# Shaping a nanobody against an anti-anti-sigma factor

How does a binder cover a patch of oily side chains while also satisfying the charges among them? This site on an anti-anti-sigma factor from Chitinivorax poses that problem: its mostly helical surface mixes leucines and aromatic rings with arginine, lysine and glutamate.

Target sequence: MQIRTERSDRKMKLILAGYFTFDAYREFKNQYTPLLESGDFSELEIDLGQVEYLDSSALGMLLLLRERMDNKPVVLSNAQGTVKQVLEVANFHHLFTMR

Starting nanobody (VHH) sequence: QVQLVESGGGLVQPGGSLRLSCAASRSLAQFYSVGWYRQAPGKERESVASHDFLGDTEYADSVKGRFTISRDNAKNTVYLQMNSLKPEDTAVYYCTTKDFIRGRASWGQGTQVTVSS

Backbone model:
């Protein structure tokens, strides 16, 4: 899985591409952990538009990220096809802002 | 629902050690995180330690280097080894689990730890 980071003011965006599965966990955690430690942002967006596949490990990783964000918003954006269906079945719209 | 039963609390002198156990009624594989919280009288409940499904652990700064969380998946049991105990560690310690379904948390009834000379 490939990850790009974009920043606009105090809003951070991680753009994910490829397969969001267990193998991606170390890279995903390594990308967001410095952002959390800095405390220099108000919102984190996870752009799923280029994610072809995700599994239950990806759901767990997003839940762990949400916990680490404390009260700061986490946005899941641009989910397509099967990825969108998995997130809907997991009822993630109750836990995340989805657009 | 999962049932969580804590044990191993008690009275111990400063500098002493205790090992807390938490027996879960379901496989620990059903949870993305297991952990320990504590609540001292008149204070808010605080996170002490967590062990996630990816194998990573996290600790409150006040316990780093003294406390170790571990798990035994075969026994569905989570442990907290508490070394170099201080009076400030006096609290009710709660086991918690968080499942993949809506991130739902479950809690045990708690076990009292008292550190007093």
């Amino acid at each position: 899985m490939q990850i790009r980071t974009e920043r606009s003011d105090r809003k951070m965006k991680l753009i994910l591409a490829g397969y969001f599965t267990f193998d991606a966990y170390r890279e995903f955690k390594n990308q967001y952990t410095p952002l959390l430690e800095s405390g220099d942002f108000s919102e984190l967006e996870i752009d799923l538009g280029q994610v072809e596949y995700l599994d239950s490990s990806a759901l767990g990783m997003l839940l762990l990220l949400r916990e680490r964000m404390d009260n700061k918003p986490v946005v899941l954006s641009n989910a397509q096809g099967t990825v969108k269906q998995v997130l809907e079945v997991a009822n993630f719209h109750h836990l995340f802002t989805m657009r | 629902q999962v049932q969580l039963v804590e044990s191993g609390g008690g009275l111990v002198q400063p500098g002493g050690s205790l090992r807390l156990s938490c027996a879960a009624s379901r496989s620990l594989a059903q949870f993305y995180s297991v952990g320990w919280y504590r609540q001292a009288p008149g204070k808010e409940r605080e996170s002490v330690a967590s062990h996630d499904f990816l194998g990573d652990t996290e600790y409150a700064d006040s316990v780093k280097g003294r406390f170790t969380i571990s798990r035994d998946n075969a026994k569905n049991t989570v442990y907290l080894q508490m070394n170099s105990l201080k009076p400030e560690d006096t609290a009710v310690y709660y086991c918690t689990t968080k499942d993949f379904i809506r991130g739902r948390a479950s809690w045990g009834q708690g076990t009292q730890v008292t550190v007093s000379s």

All structures and outcomes here come from computation, not from experiment. Numbering runs sequentially along each chain, without an antibody scheme. Every substitution is made in the nanobody, and each design is compared with the parent sequence, meaning the best so far.

## Y32F

Problem: Is the Y32F design predicted to bind more strongly than the parent sequence?

Solution: No, far more weakly. Tyr32 in CDR1 lies against target Leu63, Leu64 and Glu67 and hydrogen-bonds to Glu67. Phenylalanine lacks the hydroxyl for that bond, which may matter in this background, but the model finds no reliable placement to confirm it. Tyr32 stays.

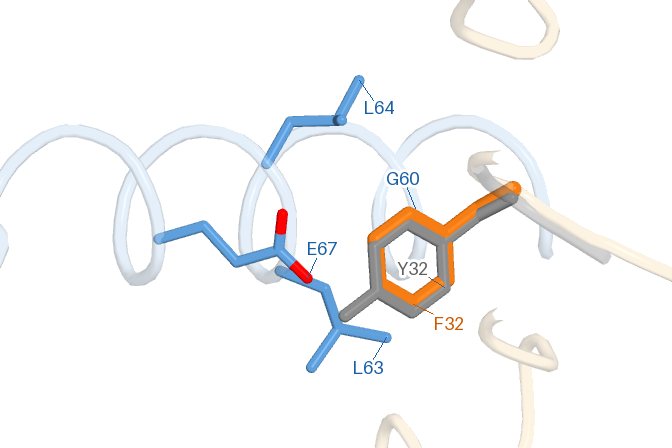
Y32F beside target Gly60, Leu63, Leu64 and Glu67, with the old side chain gray, the new one orange and target residues blue. Each close-up shows one of several predicted models, with close polar atoms joined by dashes; the description keeps to bonds found in a majority of the models.

## R102E

Problem: Briefly, what does R102E do to predicted binding?

Solution: It improves it. Arg102 in CDR3 touches target Asn91 and His94 and hydrogen-bonds to His94. Glutamate keeps these contacts and adds a backbone-to-backbone hydrogen bond with target Ala90. The shorter, acidic side chain may let the loop settle closer. Glu102 is carried forward.

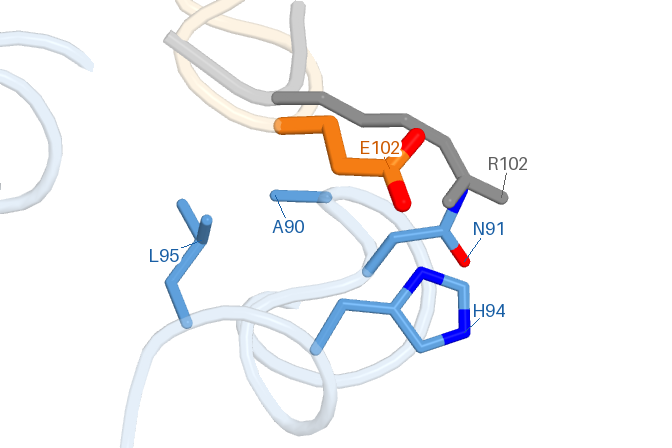
R102E near target Ala90, Asn91, His94 and Leu95.

## F53S + K98R + G103S

Problem: F53S + K98R + G103S would impair recognition of the target. True?

Solution: True, predicted recognition is severely impaired, and no dependable complex emerges. In the parent sequence, Phe53 in CDR2 covers target Ser57, Gly60 and Leu64. In CDR3, Lys98 forms a salt bridge with target Glu67, and Gly103 grazes target Leu63 and Leu95. Lost nonpolar surface or crowding could be responsible, but the substitutions cannot be separated. None is kept.

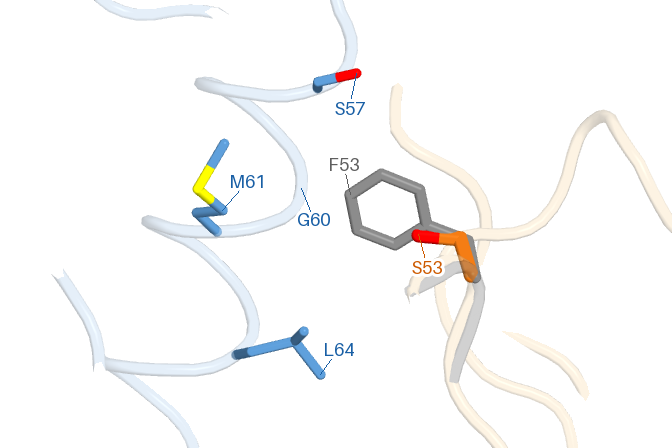
F53S, laid onto the earlier design's pose, near target Ser57, Gly60, Met61 and Leu64.

## L54F + E102S

Problem: Is predicted binding lower or higher after L54F + E102S?

Solution: Lower. In CDR2, Phe54 keeps leucine's contacts with target Phe22 and Tyr25 and also reaches Ser57, Met61 and Leu64. However, neighboring binder Phe53 leaves its former partners for target Phe22, and Ser102 loses the hydrogen bonds to target Ala90 and His94, only brushing Leu95. These losses apparently outweigh the gains, and the pair is dropped.

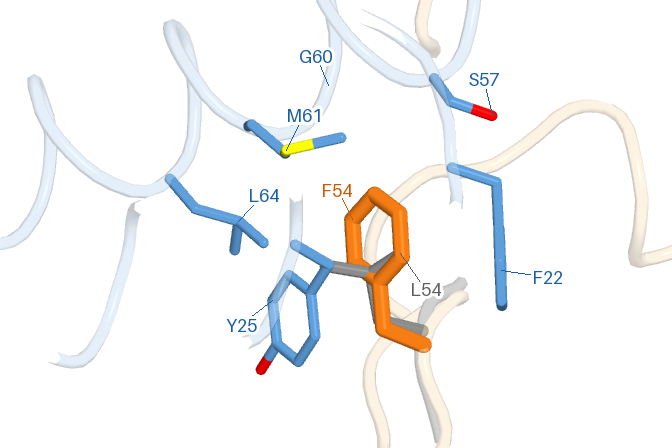
L54F among target Phe22, Tyr25, Ser57, Gly60, Met61 and Leu64.

## F53M

Problem: Is the F53M design a stronger predicted binder than the parent sequence?

Solution: Yes, stronger. Methionine retains the ring's contacts with target Ser57 and Gly60 but gives up Leu64, while binder Tyr32 now reaches Gly60. A flexible chain may fit this stretch of helix more easily than a rigid ring. Met53 is carried forward.

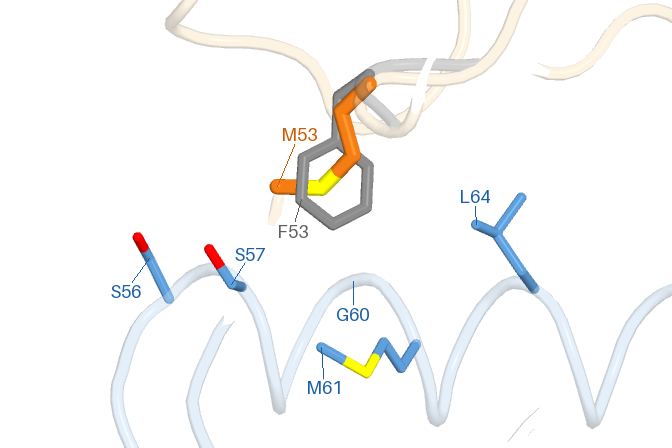
F53M beside target Ser56, Ser57, Gly60, Met61 and Leu64.

## Y32F + L54F + F100T

Problem: In short, how does Y32F + L54F + F100T affect modelled binding?

Solution: It improves it. Phe54 adds target Ser57 and Met61 to leucine's contacts with Phe22, Tyr25 and Leu64. Phe32 keeps tyrosine's packing without the bond to target Glu67, so that bond is not always essential. In CDR3, Thr100 touches target Leu59 and Leu63, where phenylalanine covered Ser56, Leu59 and Gly60. Fuller packing at 54 is a plausible cause, though this design does not isolate it. All three are carried forward.

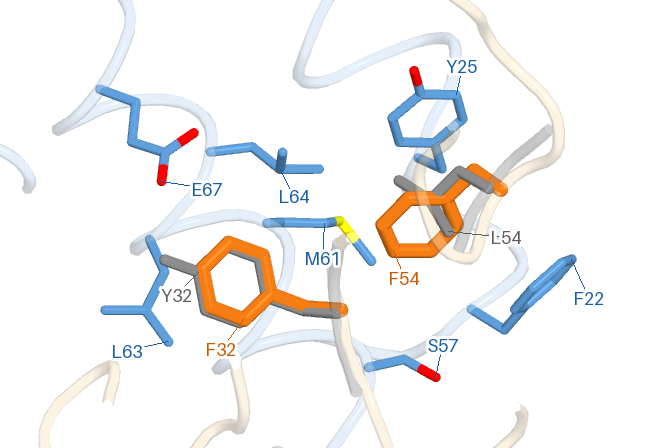
L54F and Y32F with target Phe22, Tyr25, Ser57, Met61, Leu63, Leu64 and Glu67.

## F32V + D52E

Problem: F32V + D52E would impair recognition of the target. True?

Solution: True, the prediction is much poorer. Valine still touches target Gly60 and Leu64 but no longer reaches Leu63 or Glu67. In CDR2, Glu52 keeps aspartate's contact with target Leu64 and gains a salt bridge to Arg68, while binder Met53 leaves target Ser57. The new ion pair does not rescue the design, which may suffer from losing the ring. Neither substitution is kept.

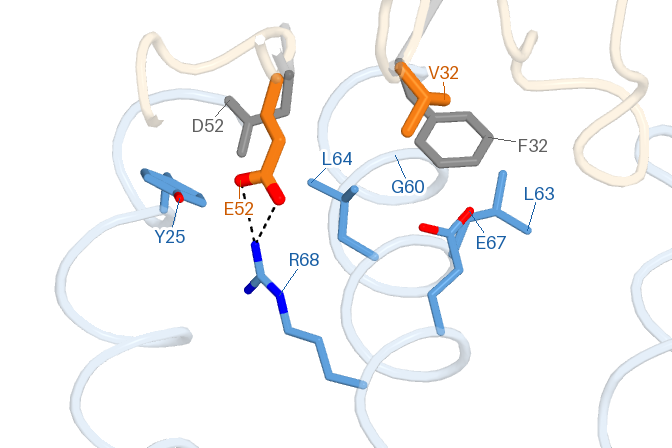
F32V and D52E with target Tyr25, Gly60, Leu63, Leu64, Glu67 and Arg68.

## F54I

Problem: Is computed binding lower or higher after F54I?

Solution: Far lower, with no trustworthy placement of the nanobody. Phe54 spans target Phe22, Tyr25, Ser57, Met61 and Leu64. Isoleucine is also hydrophobic, but it is smaller and branches next to the backbone, so it probably fits this pocket badly. Phe54 stays.

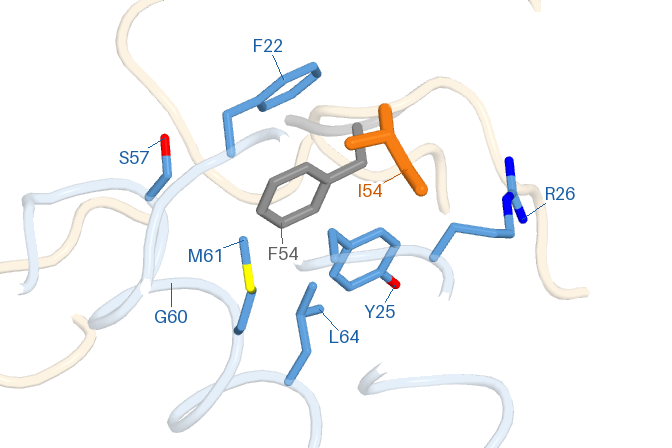
F54I near target Phe22, Tyr25, Arg26, Ser57, Gly60, Met61 and Leu64.

## F32L

Problem: Is the F32L design expected to bind more strongly than the parent sequence?

Solution: No, more weakly. Leucine preserves contact with target Gly60, Leu63 and Leu64 but falls short of Glu67, and binder Met53 loses target Ser57. Gains elsewhere, including a salt bridge from binder Glu58 to target Lys29, do not compensate. A ring's reach seems useful here, and the substitution is dropped.

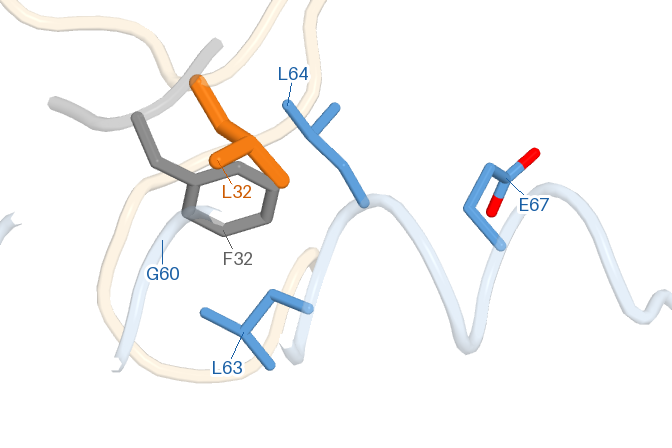
F32L beside target Gly60, Leu63, Leu64 and Glu67.

## F54W

Problem: Briefly, what does F54W do to predicted binding?

Solution: It impairs it. Tryptophan keeps all of phenylalanine's partners, adds target Gly60 and hydrogen-bonds to the backbone of target Phe22. Yet binder Met53 loses target Ser57. The larger ring may displace its neighbor, although the contacts alone do not explain the decline. Phe54 stays.

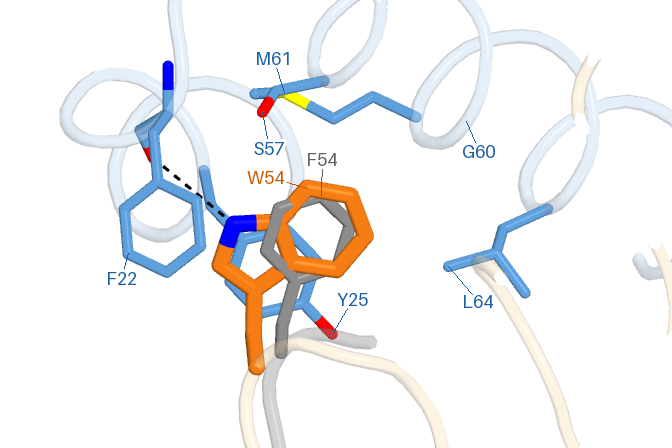
F54W among target Phe22, Tyr25, Ser57, Gly60, Met61 and Leu64.

## F32Y + T100F

Problem: F32Y + T100F would impair recognition of the target. True?

Solution: Not true; predicted recognition improves. Tyr32 restores the hydrogen bond to target Glu67. Phe100 covers target Ser56, Leu59 and Gly60 in place of threonine's Leu59 and Leu63, and binder Glu102 gains target Leu95. Both reversions are carried forward, and their shares of the gain are unknown. This sequence differs from the earlier F53M design only by L54F, so Phe54 can now be credited with an improvement.

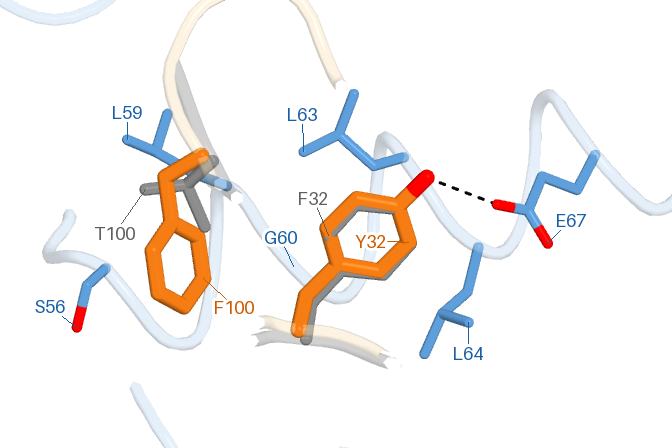
F32Y and T100F with target Ser56, Leu59, Gly60, Leu63, Leu64 and Glu67.

## E102S

Problem: Is modelled binding lower or higher after E102S?

Solution: Lower. Serine keeps the backbone bond to target Ala90 and hydrogen-bonds to Asn91, but loses glutamate's bond to His94 and its packing against Asn91, His94 and Leu95. Binder Ile101 also leaves target Ala90, and binder Asp52 loses a salt bridge to target Arg68. Serine seems too short for this position, so Glu102 stays.

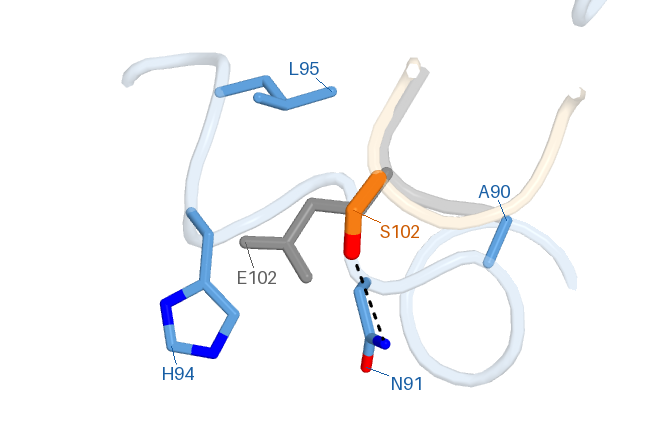
E102S near target Ala90, Asn91, His94 and Leu95.

## D52G + E58G + E102H

Problem: Is the D52G + E58G + E102H design a stronger predicted binder than the parent sequence?

Solution: No, far weaker, and its position on the target is uncertain. The glycines remove both CDR2 carboxylates that pair with target Arg68 and may loosen the loop. Histidine replaces the glutamate bonded to target His94. Any of these could contribute, and none is kept.

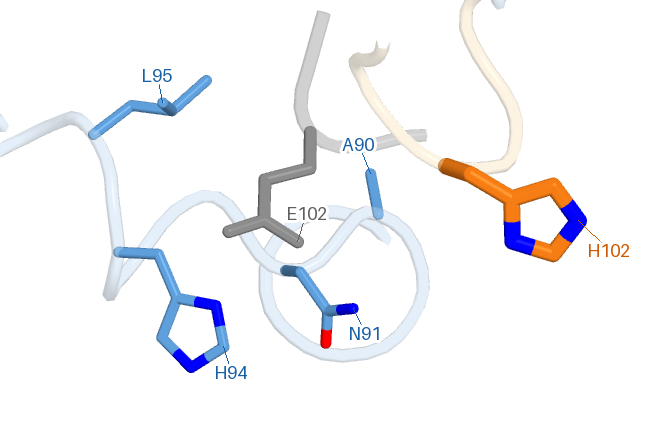
E102H, laid onto the earlier design's pose, near target Ala90, Asn91, His94 and Leu95.

## Y32R + D56R + F100S

Problem: In short, how does Y32R + D56R + F100S affect predicted binding?

Solution: It impairs it severely, leaving no credible complex. Two rings that cover the helix around target Gly60 disappear. In CDR2, Asp56 hydrogen-bonds to target Tyr25 and forms salt bridges with Arg26 and Lys29, where an arginine would probably be repelled. The individual effects are unresolved, and all three are dropped.

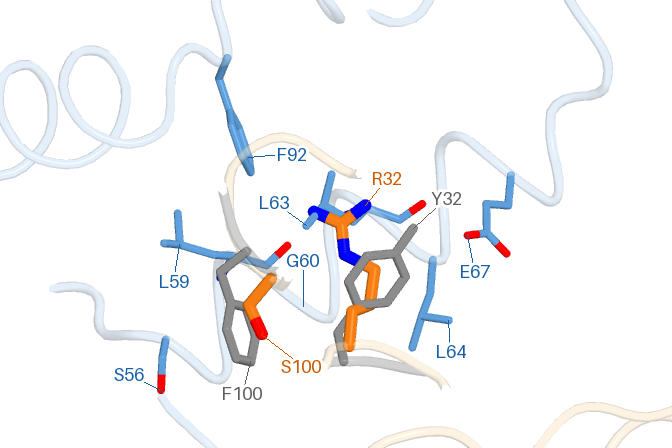
F100S and Y32R, laid onto the earlier design's pose, with target Ser56, Leu59, Gly60, Leu63, Leu64, Glu67 and Phe92.

## E58Y + E102M

Problem: E58Y + E102M would impair recognition of the target. True?

Solution: True, in the model recognition is impaired. Tyr58 trades the salt bridge with target Arg68 for simple packing and a hydrogen bond to Lys29. Met102 still touches target Asn91, His94 and Leu95 but makes neither of glutamate's hydrogen bonds. Binder Asp52 and Ile101 also lose target Arg68 and Ala90, respectively. Packing may be a poor replacement for these polar contacts, and the pair is dropped.

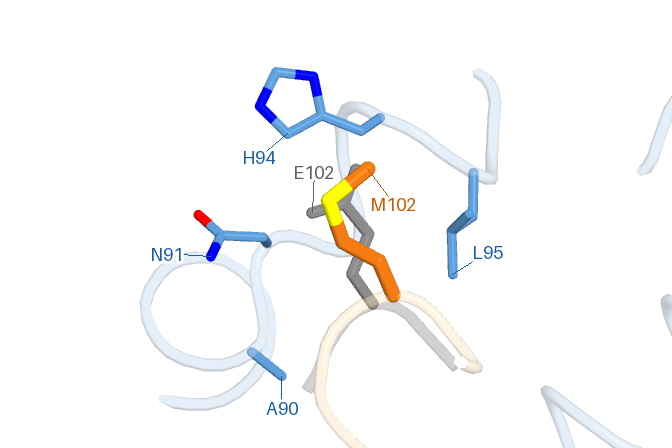
E102M near target Ala90, Asn91, His94 and Leu95.

## E58M

Problem: Is computed binding lower or higher after E58M?

Solution: Neither; it is essentially the same. Methionine only skims target Arg68, where glutamate forms a salt bridge. That bridge appears dispensable, perhaps because binder Asp52 also pairs with Arg68. With nothing gained, Glu58 stays.

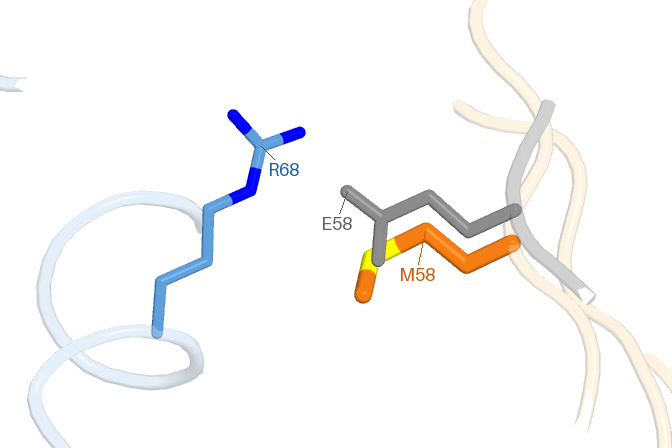
E58M beside target Arg68.

## F54V

Problem: Is the F54V design predicted to bind more strongly than the parent sequence?

Solution: No, far more weakly. Valine touches only target Phe22 and Tyr25, giving up Ser57, Met61 and Leu64, though binder Met53 gains target Gly60. Like isoleucine, this small branched residue probably leaves the pocket underfilled. Phe54 stays.

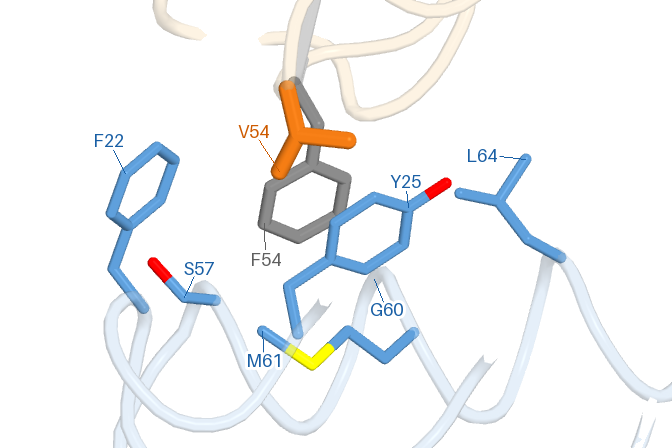
F54V near target Phe22, Tyr25, Ser57, Gly60, Met61 and Leu64.

## What this target wants from a binder

The best design overall carries F53M + L54F + R102E. It is predicted to bind far better than the starting nanobody, with a confidently modelled interface.

Final sequence: QVQLVESGGGLVQPGGSLRLSCAASRSLAQFYSVGWYRQAPGKERESVASHDMFGDTEYADSVKGRFTISRDNAKNTVYLQMNSLKPEDTAVYYCTTKDFIEGRASWGQGTQVTVSS

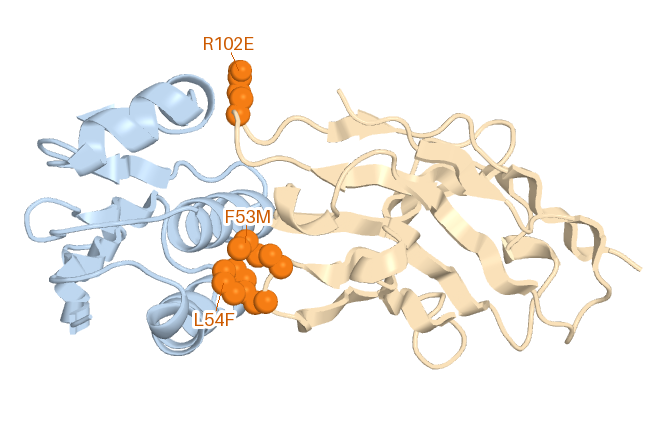
The whole final complex, with the target pale blue, the binder pale orange and side chains that differ from the start as orange spheres.

The predictions favor phenylalanine at binder position 54, filling the pocket beside target Phe22 and Tyr25, with flexible methionine next to it at 53. They favor an aromatic ring at 32 over target Leu63 and Leu64, preferably tyrosine bonded to Glu67. Tyr32 and Phe100 together do better than Phe32 and Thr100.

Around this core, they favor glutamate at binder position 102, which combines packing with hydrogen bonds to target Ala90 and His94. The best design also pairs binder Asp52 with target Arg68, binder Asp56 with target Arg26 and Lys29, and binder Lys98 with target Glu67, although none of these positions is tested alone. Position 58 tolerates methionine.

The predictions argue against isoleucine, valine or tryptophan at 54, smaller aliphatic residues at 32, serine at 102, and removing several rings or acidic groups at once. Extra contacts do not guarantee a better predicted fit.